# Tuning a minibinder against a phosphatase domain

The target was a phosphotyrosine protein phosphatase I domain-containing protein from *Desulfuribacillus stibiiarsenatis*: MKILFVCTGNTCRSPMAERITRNLVEKDNLNIEVQSAGVSAWDGIEMSENARLVLENRGIHSEDHLSRLVTQDLLDWADLILTMTESHRQSLLMNYQTKDNVYNLWDYTYNERTDVLDPFGGSYQIYDQCAKALENVIQDLLKKLRSY

The starting design was an 81-residue minibinder: MFQVEFFIEGQQIATIYPELGEEIKKSQFERVYKDATEAGLEPITVIFHDGTTETAKNKKEYEKIRKKVFKQFEKWKKENQ

Here is the predicted structure of the unmutated complex.
Amino acid sequence: MKILFVCTGNTCRSPMAERITRNLVEKDNLNIEVQSAGVSAWDGIEMSENARLVLENRGIHSEDHLSRLVTQDLLDWADLILTMTESHRQSLLMNYQTKDNVYNLWDYTYNERTDVLDPFGGSYQIYDQCAKALENVIQDLLKKLRSY
Amino acid sequence: MFQVEFFIEGQQIATIYPELGEEIKKSQFERVYKDATEAGLEPITVIFHDGTTETAKNKKEYEKIRKKVFKQFEKWKKENQ
């Protein structure tokens, strides 16, 4: 299964989600490939410092991430596209050719209309709460995908 | 559109946005609280649908806010049928 995480800039939420997921997939030896991108990203930007630090403190490798813009090829590659917010989901539906495979991450996992917002500009602790939210939802996402 | 916004240290961390014909779940509020407090973050400030704000310094105050949101959503649903 091929999963694409999408946020705005691909420097905070979606690369954190990608790396958390890849770490769990490798730990559990799952047949899942994961990538991330941003709807308004500049190509080649490093992950934000606090995003790197919260991943490093969890023992998750993050050093080689470079941001990238969503492309039609990435959307076509993905079996499942998971956005950080409903606004990201609507942007993809409006601007690209999609299959019936684009969902808000929390809505897909829990059937709950909840957005977790950008930690950009926040303290380390704000990034840490974002990482915790992502860990919890991704653990439950992977449980859901296994039961299919 | 109904929505409730959550802030810590002046920064928005989450939004809950049920639609007409849906229910708000207690679990949505519990996740926001758990993820914040396990990262050592309190207090949590909430902007209600009507634009008013309240700040929860602990779980008891947060539960009162959750109950107020549920009451406001039921009223909003009736007004938008």

The site ran from the target's Tyr110 through a short strand and loop to the helix bearing Ile126, Gln129 and Lys132. The binder's second strand paired with the backbone of the target's Arg113, Asp115 and Leu117, while its first helix reached from target Glu112 to Lys132. All structures here were predicted, and the effect of each change was computed rather than measured.

## Round 1: A39N

A39N sent computed binding sharply down. Ala39, in the binder's first helix, had rested against the target's Asp128 and Gln129. Asparagine traded that packing for a hydrogen bond to Asp128, and several hydrogen bonds from binder Glu9 and Gln11 disappeared. The spot probably suited a small, nonpolar side chain. The starting design remained the current lead.

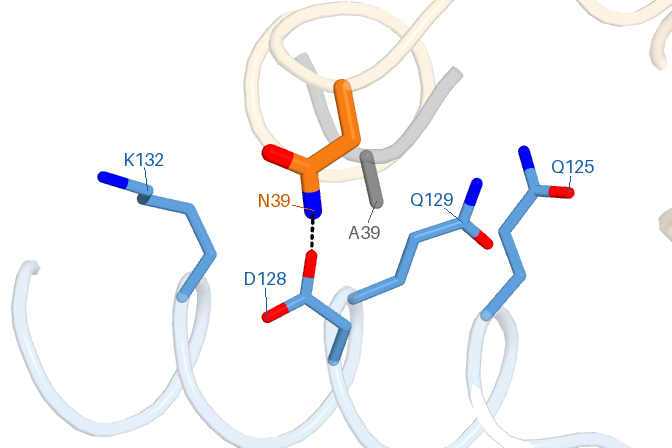
A39N near target Asp128 and Gln129, with the old side chain gray, the new one orange and target residues blue. Only one of the repeated predictions is pictured each time, with dashes for its possible hydrogen bonds; the text follows the consensus of the predictions, so the two can differ.

## Round 2: S27V and E38K

The predicted effect of S27V with E38K was strongly negative. Both lay in the first helix, where Ser27 had hydrogen-bonded to the target's Glu112 and Glu38 had touched its Lys132. Valine has no hydroxyl, and lysine would bring like charges together. Either could have hurt, but the variant could not be placed reliably on the target. Both were dropped.

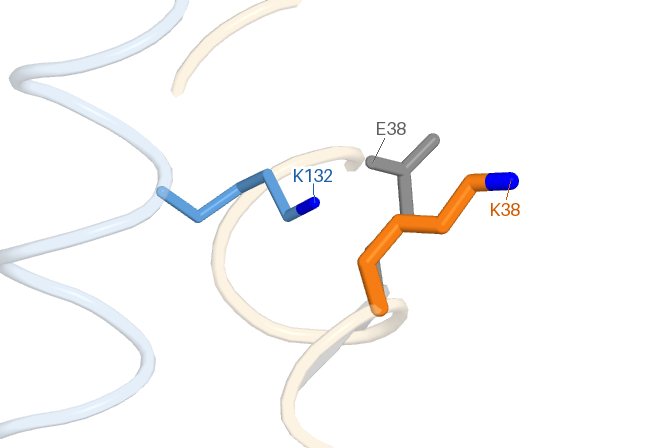
E38K beside target Lys132.

## Round 3: Q12P and D35S

With Q12P and D35S, computed binding went up. In the binder's second strand, proline only grazed the target's Leu117, which glutamine had packed against. In the helix, Asp35 had touched target Ala133 and hydrogen-bonded to Asn136. The smaller serine bonded to Gln129 instead and nestled against Gln129, Lys132 and Ala133. That snugger fit may have helped, though neither change was tested alone. This variant became the current lead.

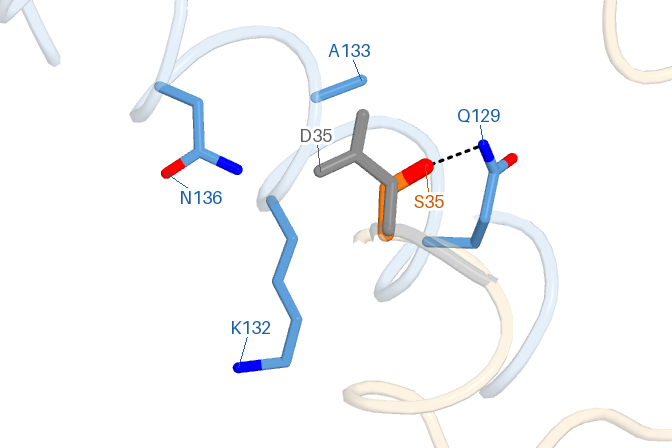
D35S among target Gln129, Lys132, Ala133 and Asn136.

## Round 4: A14Q, T15A and E38D

A14Q, T15A and E38D together had a positive predicted effect. On the second strand, Gln14 reached the target's Gln129 with a hydrogen bond that alanine's side chain could not make. Binder Ala15 kept the backbone bond to target Asp115 and added packing on Leu117. Binder Asp38, shorter but still acidic, stayed against target Lys132. The credit could not be divided, and all three were carried forward.

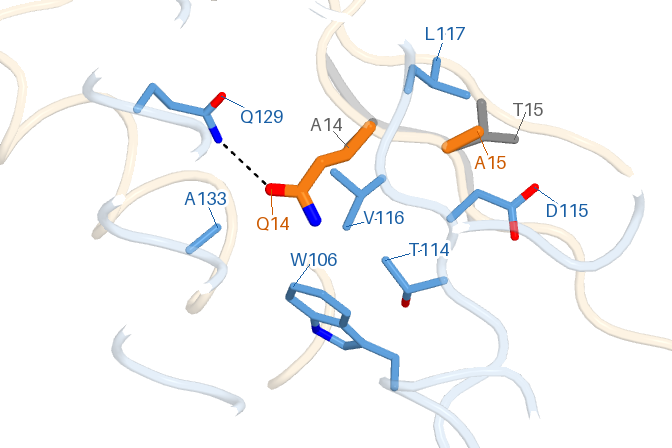
T15A and A14Q near target Asp115, Leu117 and Gln129.

## Round 5: E9I, Y17R and K25A

Combining E9I, Y17R and K25A drove computed binding far down, leaving no dependable model of the complex. Binder Tyr17 had packed against the target's Glu86, Arg113, Thr114 and Asp115, a broad contact that a flexible arginine might not reproduce. In the binder's loops, Glu9 had hydrogen-bonded to target Ser123, and Lys25 to the backbone of target Tyr110 and Asn111. Isoleucine and alanine lack the necessary polar groups. None was kept.

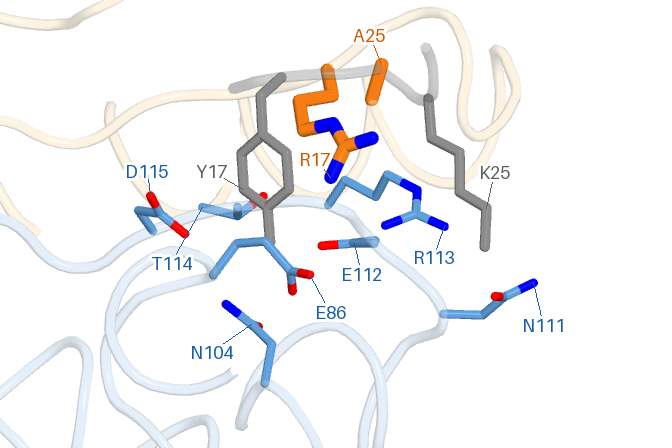
Y17R and K25A, laid onto the earlier design's pose, near target Glu86 and Asn111 through Asp115.

## Round 6: A36M and A39N

Computed binding fell steeply with A36M and A39N. Methionine, like the alanine before it in the helix, hardly reached the target's Gln129. Binder Asn39 hydrogen-bonded to target Lys132 but gave up packing on Asp128, while binder Ile13, Gln14 and Ser35 each lost a contact with target Gln129. Given round 1, asparagine was the likelier cause. The current lead was unchanged.

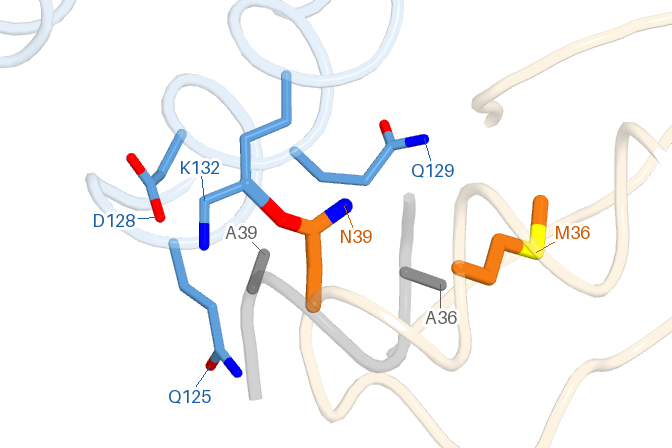
A39N and A36M near target Asp128, Gln129 and Lys132.

## Round 7: I8M, K25R and R31F

For I8M, K25R and R31F, the predicted effect was heavily negative, and no trustworthy binding arrangement emerged. Binder Ile8, in the first strand, had packed on the target's Ile126, and binder Lys25 had bonded to the target backbone. Their replacements were chemically similar. Phenylalanine, however, could not supply the salt bridge from helical Arg31 to target Glu112, making it a plausible but unproven culprit. The set was discarded.

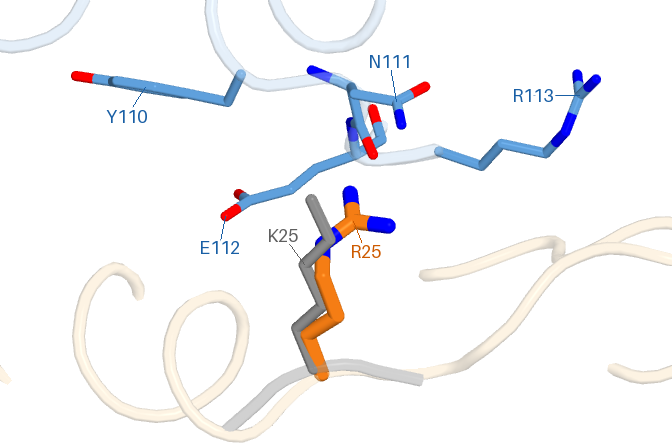
K25R, laid onto the earlier design's pose, near target Tyr110, Asn111 and Glu112.

## Round 8: A15Y and R31Q

A15Y with R31Q also lowered computed binding greatly. Binder Tyr15 kept the strand pairing and packed on the target's Asp115 and Leu117, although binder residues 11 to 13 each lost a packing contact. Binder Gln31 still bonded to and packed on target Tyr110 but, being neutral, formed no salt bridge with Glu112. Either loss could have mattered, and neither change was retained.

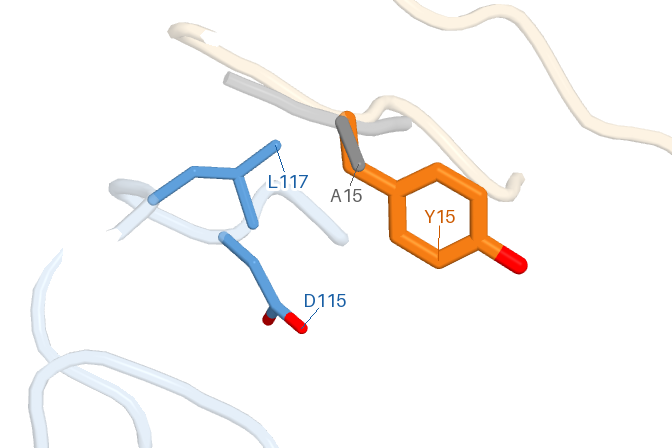
A15Y beside target Asp115 and Leu117.

## Round 9: Q11F, A15T and A39G

The predicted effect of Q11F, A15T and A39G was negative. Gln11, on the second strand, had hydrogen-bonded to the backbone of the target's Asp118, Pro119 and Phe120; phenylalanine offered only packing, on that loop and Ile126. Binder Thr15 lost alanine's contact with target Leu117. Binder Gly39, lacking a methyl group, shed most packing on the target helix. Any of these could have contributed, and the current lead stood.

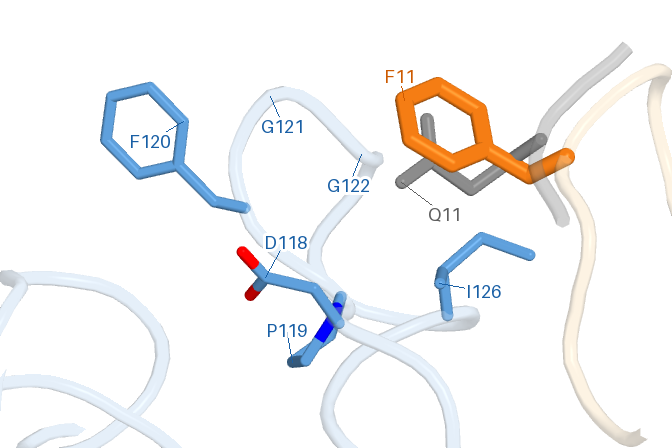
Q11F beside the target loop from Asp118 to Gly122, with Ile126.

## Round 10: I8H and E22D

Computed binding rose with I8H and E22D. Histidine made less contact with the target's Ile126 than isoleucine had. In a binder loop, Asp22 preserved glutamate's packing and salt bridge with target Arg113. Binder Gln11 exchanged its bonds to target residues 118 to 120 for one to the Ser123 backbone. These contacts did not clearly explain the gain. Both changes entered the current lead.

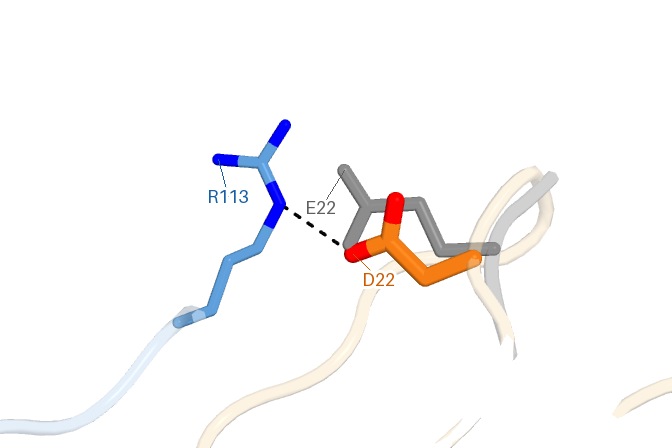
E22D beside target Arg113.

## Round 11: P18A

P18A alone had a positive predicted effect. Pro18, at the end of the second strand, had only brushed the target's Arg113, and alanine made no lasting contact. Next door, binder Tyr17 moved a hydrogen bond from target Asn104 to Glu86, while binder Glu19 lost its salt bridge to target Arg113. Removing proline's rigid ring may have let the strand settle differently. The change was kept.

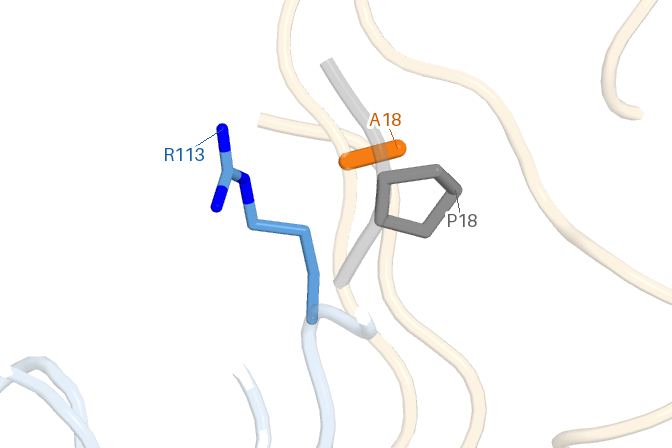
P18A near target Arg113.

## Round 12: D22I, K25L and S35R

Together, D22I, K25L and S35R pushed computed binding a long way down, with no credible placement on the target. Two binder loop residues became nonpolar, unable to make Asp22's salt bridge to target Arg113 or Lys25's bond to the target's Asn111 backbone. Arginine might also have crowded the space where binder Ser35 met target Gln129, Lys132 and Ala133. All three were abandoned.

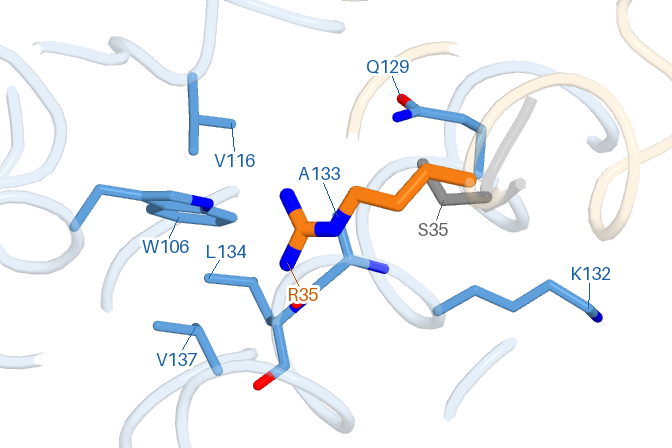
S35R, laid onto the earlier design's pose, near target Gln129, Lys132 and Ala133.

## Round 13: Q28N

Q28N brought computed binding down. Gln28, in the first helix, had packed on the target's Glu112 and hydrogen-bonded to both Thr114 and the Arg113 backbone. Asparagine, one methylene shorter, kept the first two contacts but lost the third, suggesting that reach mattered. Glutamine stayed.

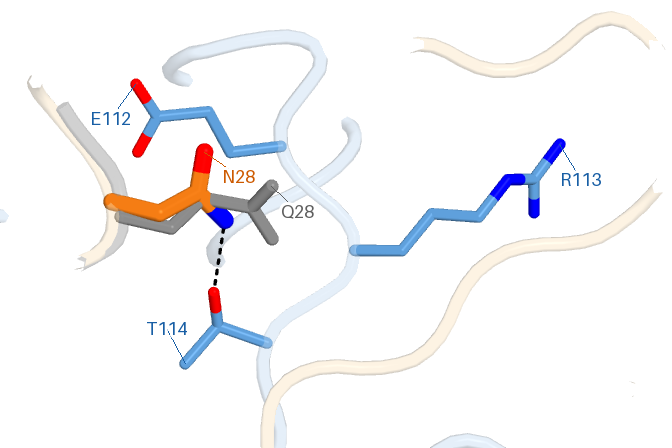
Q28N beside target Glu112, Arg113 and Thr114.

## Round 14: R31E

The predicted effect of R31E was large and negative. Binder Glu31 still packed on the target's Tyr110 and gained a hydrogen bond to Trp106, but the salt bridge to Glu112 gave way to two neighboring negative charges. This single change supported a need for positive charge here, consistent with rounds 7 and 8. Arginine was retained.

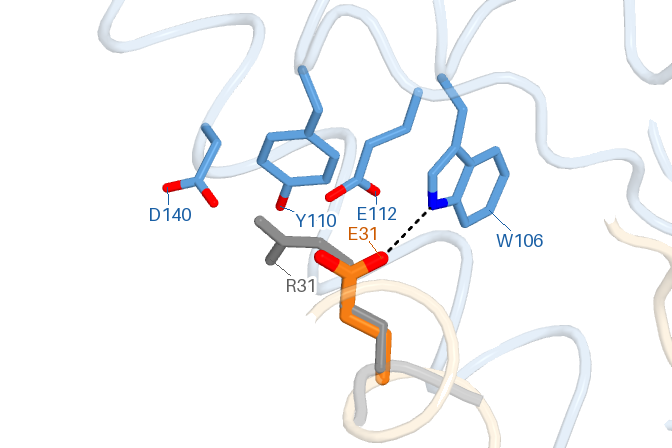
R31E among target Trp106, Tyr110, Glu112 and Asp140.

## Round 15: I16F and A36F

Computed binding declined with I16F and A36F. On the binder strand, Phe16 packed against the target's Thr114, which isoleucine had only skimmed. In the binder helix, Phe36 found no stable partner on the target. Binder Gln14 lost its bond to target Gln129, perhaps because the added bulk shifted nearby side chains. Neither change was adopted.

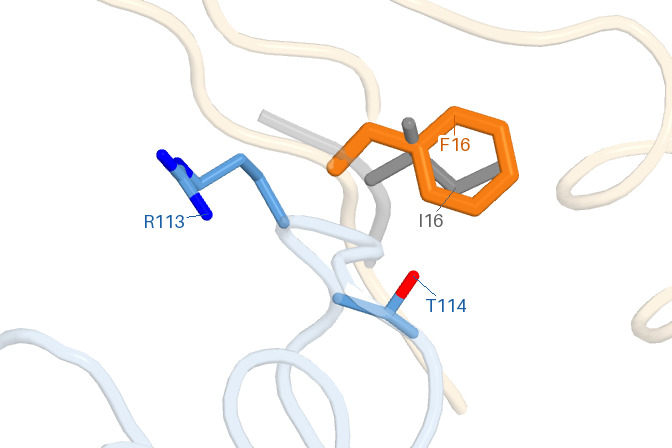
I16F near target Arg113 and Thr114.

## Round 16: I13Y and A15M

I13Y with A15M left computed binding essentially level. Both strand positions kept their backbone hydrogen bonds, which do not require a particular side chain. Binder Tyr13 added packing on the target's Ile126, and Met15 on its Asp115, while binder Pro12 lost contact with target Leu117. The larger residues seemed to be tolerated without net benefit, so the current lead remained.

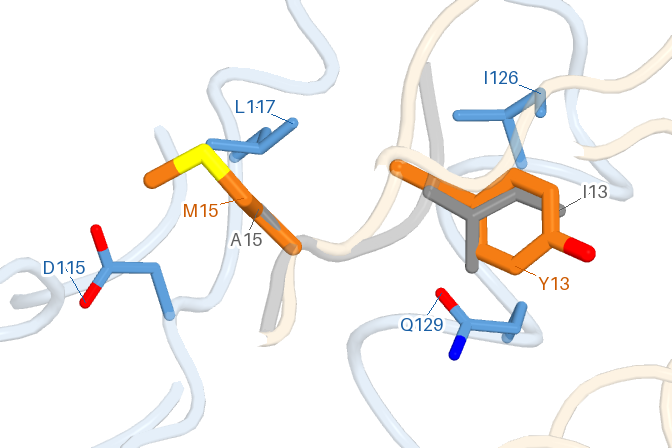
I13Y and A15M near target Asp115, Leu117, Ile126 and Gln129.

## Round 17: F6I

The predicted effect of F6I was neutral. In the binder's first strand, both phenylalanine and isoleucine made only marginal contact with the target's Leu117, so one hydrophobic residue probably served as well as the other. Phe6 was left in place.

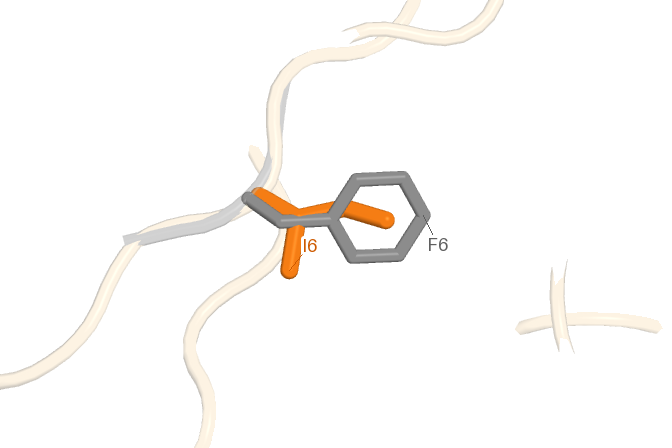
F6I, with no target residue close enough to be drawn.

## Round 18: Q11I

Q11I made little difference to computed binding. Isoleucine gave up glutamine's hydrogen bonds to the target's Ser123 but packed on Gly122 and Ile126, and binder His8 and Ile13 also gained packing on target Ile126. Nonpolar contact apparently compensated for the polar bonds. The change was not carried forward.

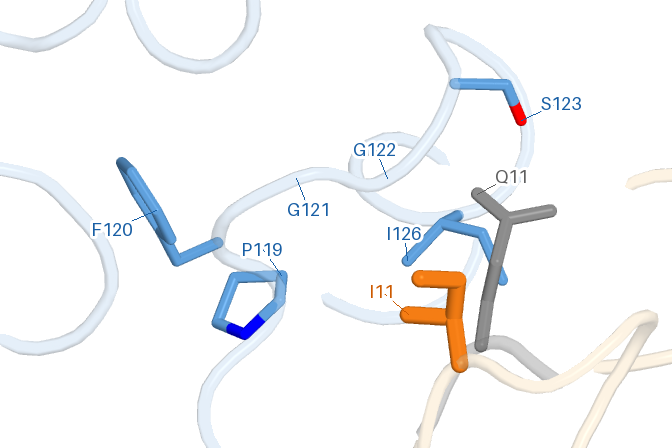
Q11I near target Gly122, Ser123 and Ile126.

## The resulting design

The best design was the lead from round 11, carrying I8H, Q12P, A14Q, T15A, P18A, E22D, D35S and E38D. Its computed binding was far above that of the start, and its interface was modelled with confidence.

Its sequence was: MFQVEFFHEGQPIQAIYAELGDEIKKSQFERVYKSATDAGLEPITVIFHDGTTETAKNKKEYEKIRKKVFKQFEKWKKENQ

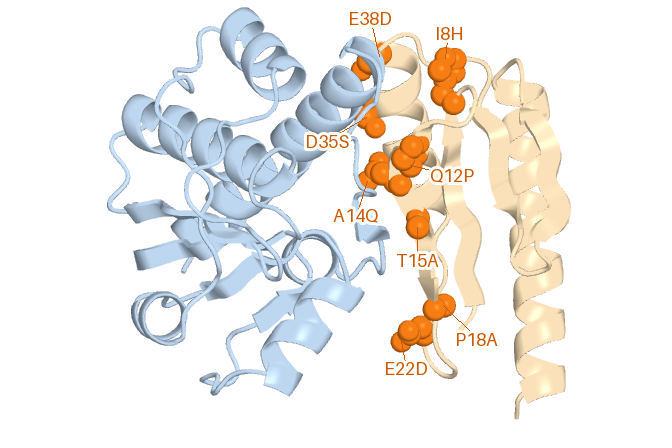
The final complex, with the target pale blue, the binder pale orange and side chains that differ from the start as orange spheres.

## What the predictions favor

The modelled interface rested on backbone pairing from binder positions 13, 15 and 17 to the target's Leu117, Asp115 and Arg113. Positions 13 and 15 tolerated larger side chains in one combination, and position 11 accepted glutamine or isoleucine.

Single changes gave the clearest preferences. The predictions favored binder Arg31, positively charged beside target Glu112; Gln28, long enough to reach the target's Arg113 backbone; a small Ala39 against the target helix; and alanine over proline at binder position 18.

Combined changes gave weaker support to binder Tyr17 against target Glu86, Gln14 and a compact Ser35 at target Gln129, and acidic residues at 22 and 38 facing target Arg113 and Lys132. Binder Lys25 and Ser27 also seemed worth keeping as hydrogen-bond donors to target Asn111 and Glu112.

The predictions argued against an acid at binder position 31, asparagine at 28 or 39 and, less certainly, bulk at 35 or 36. A new hydrogen bond was a poor trade when it came with lost packing at position 39 or a lost salt bridge at 31.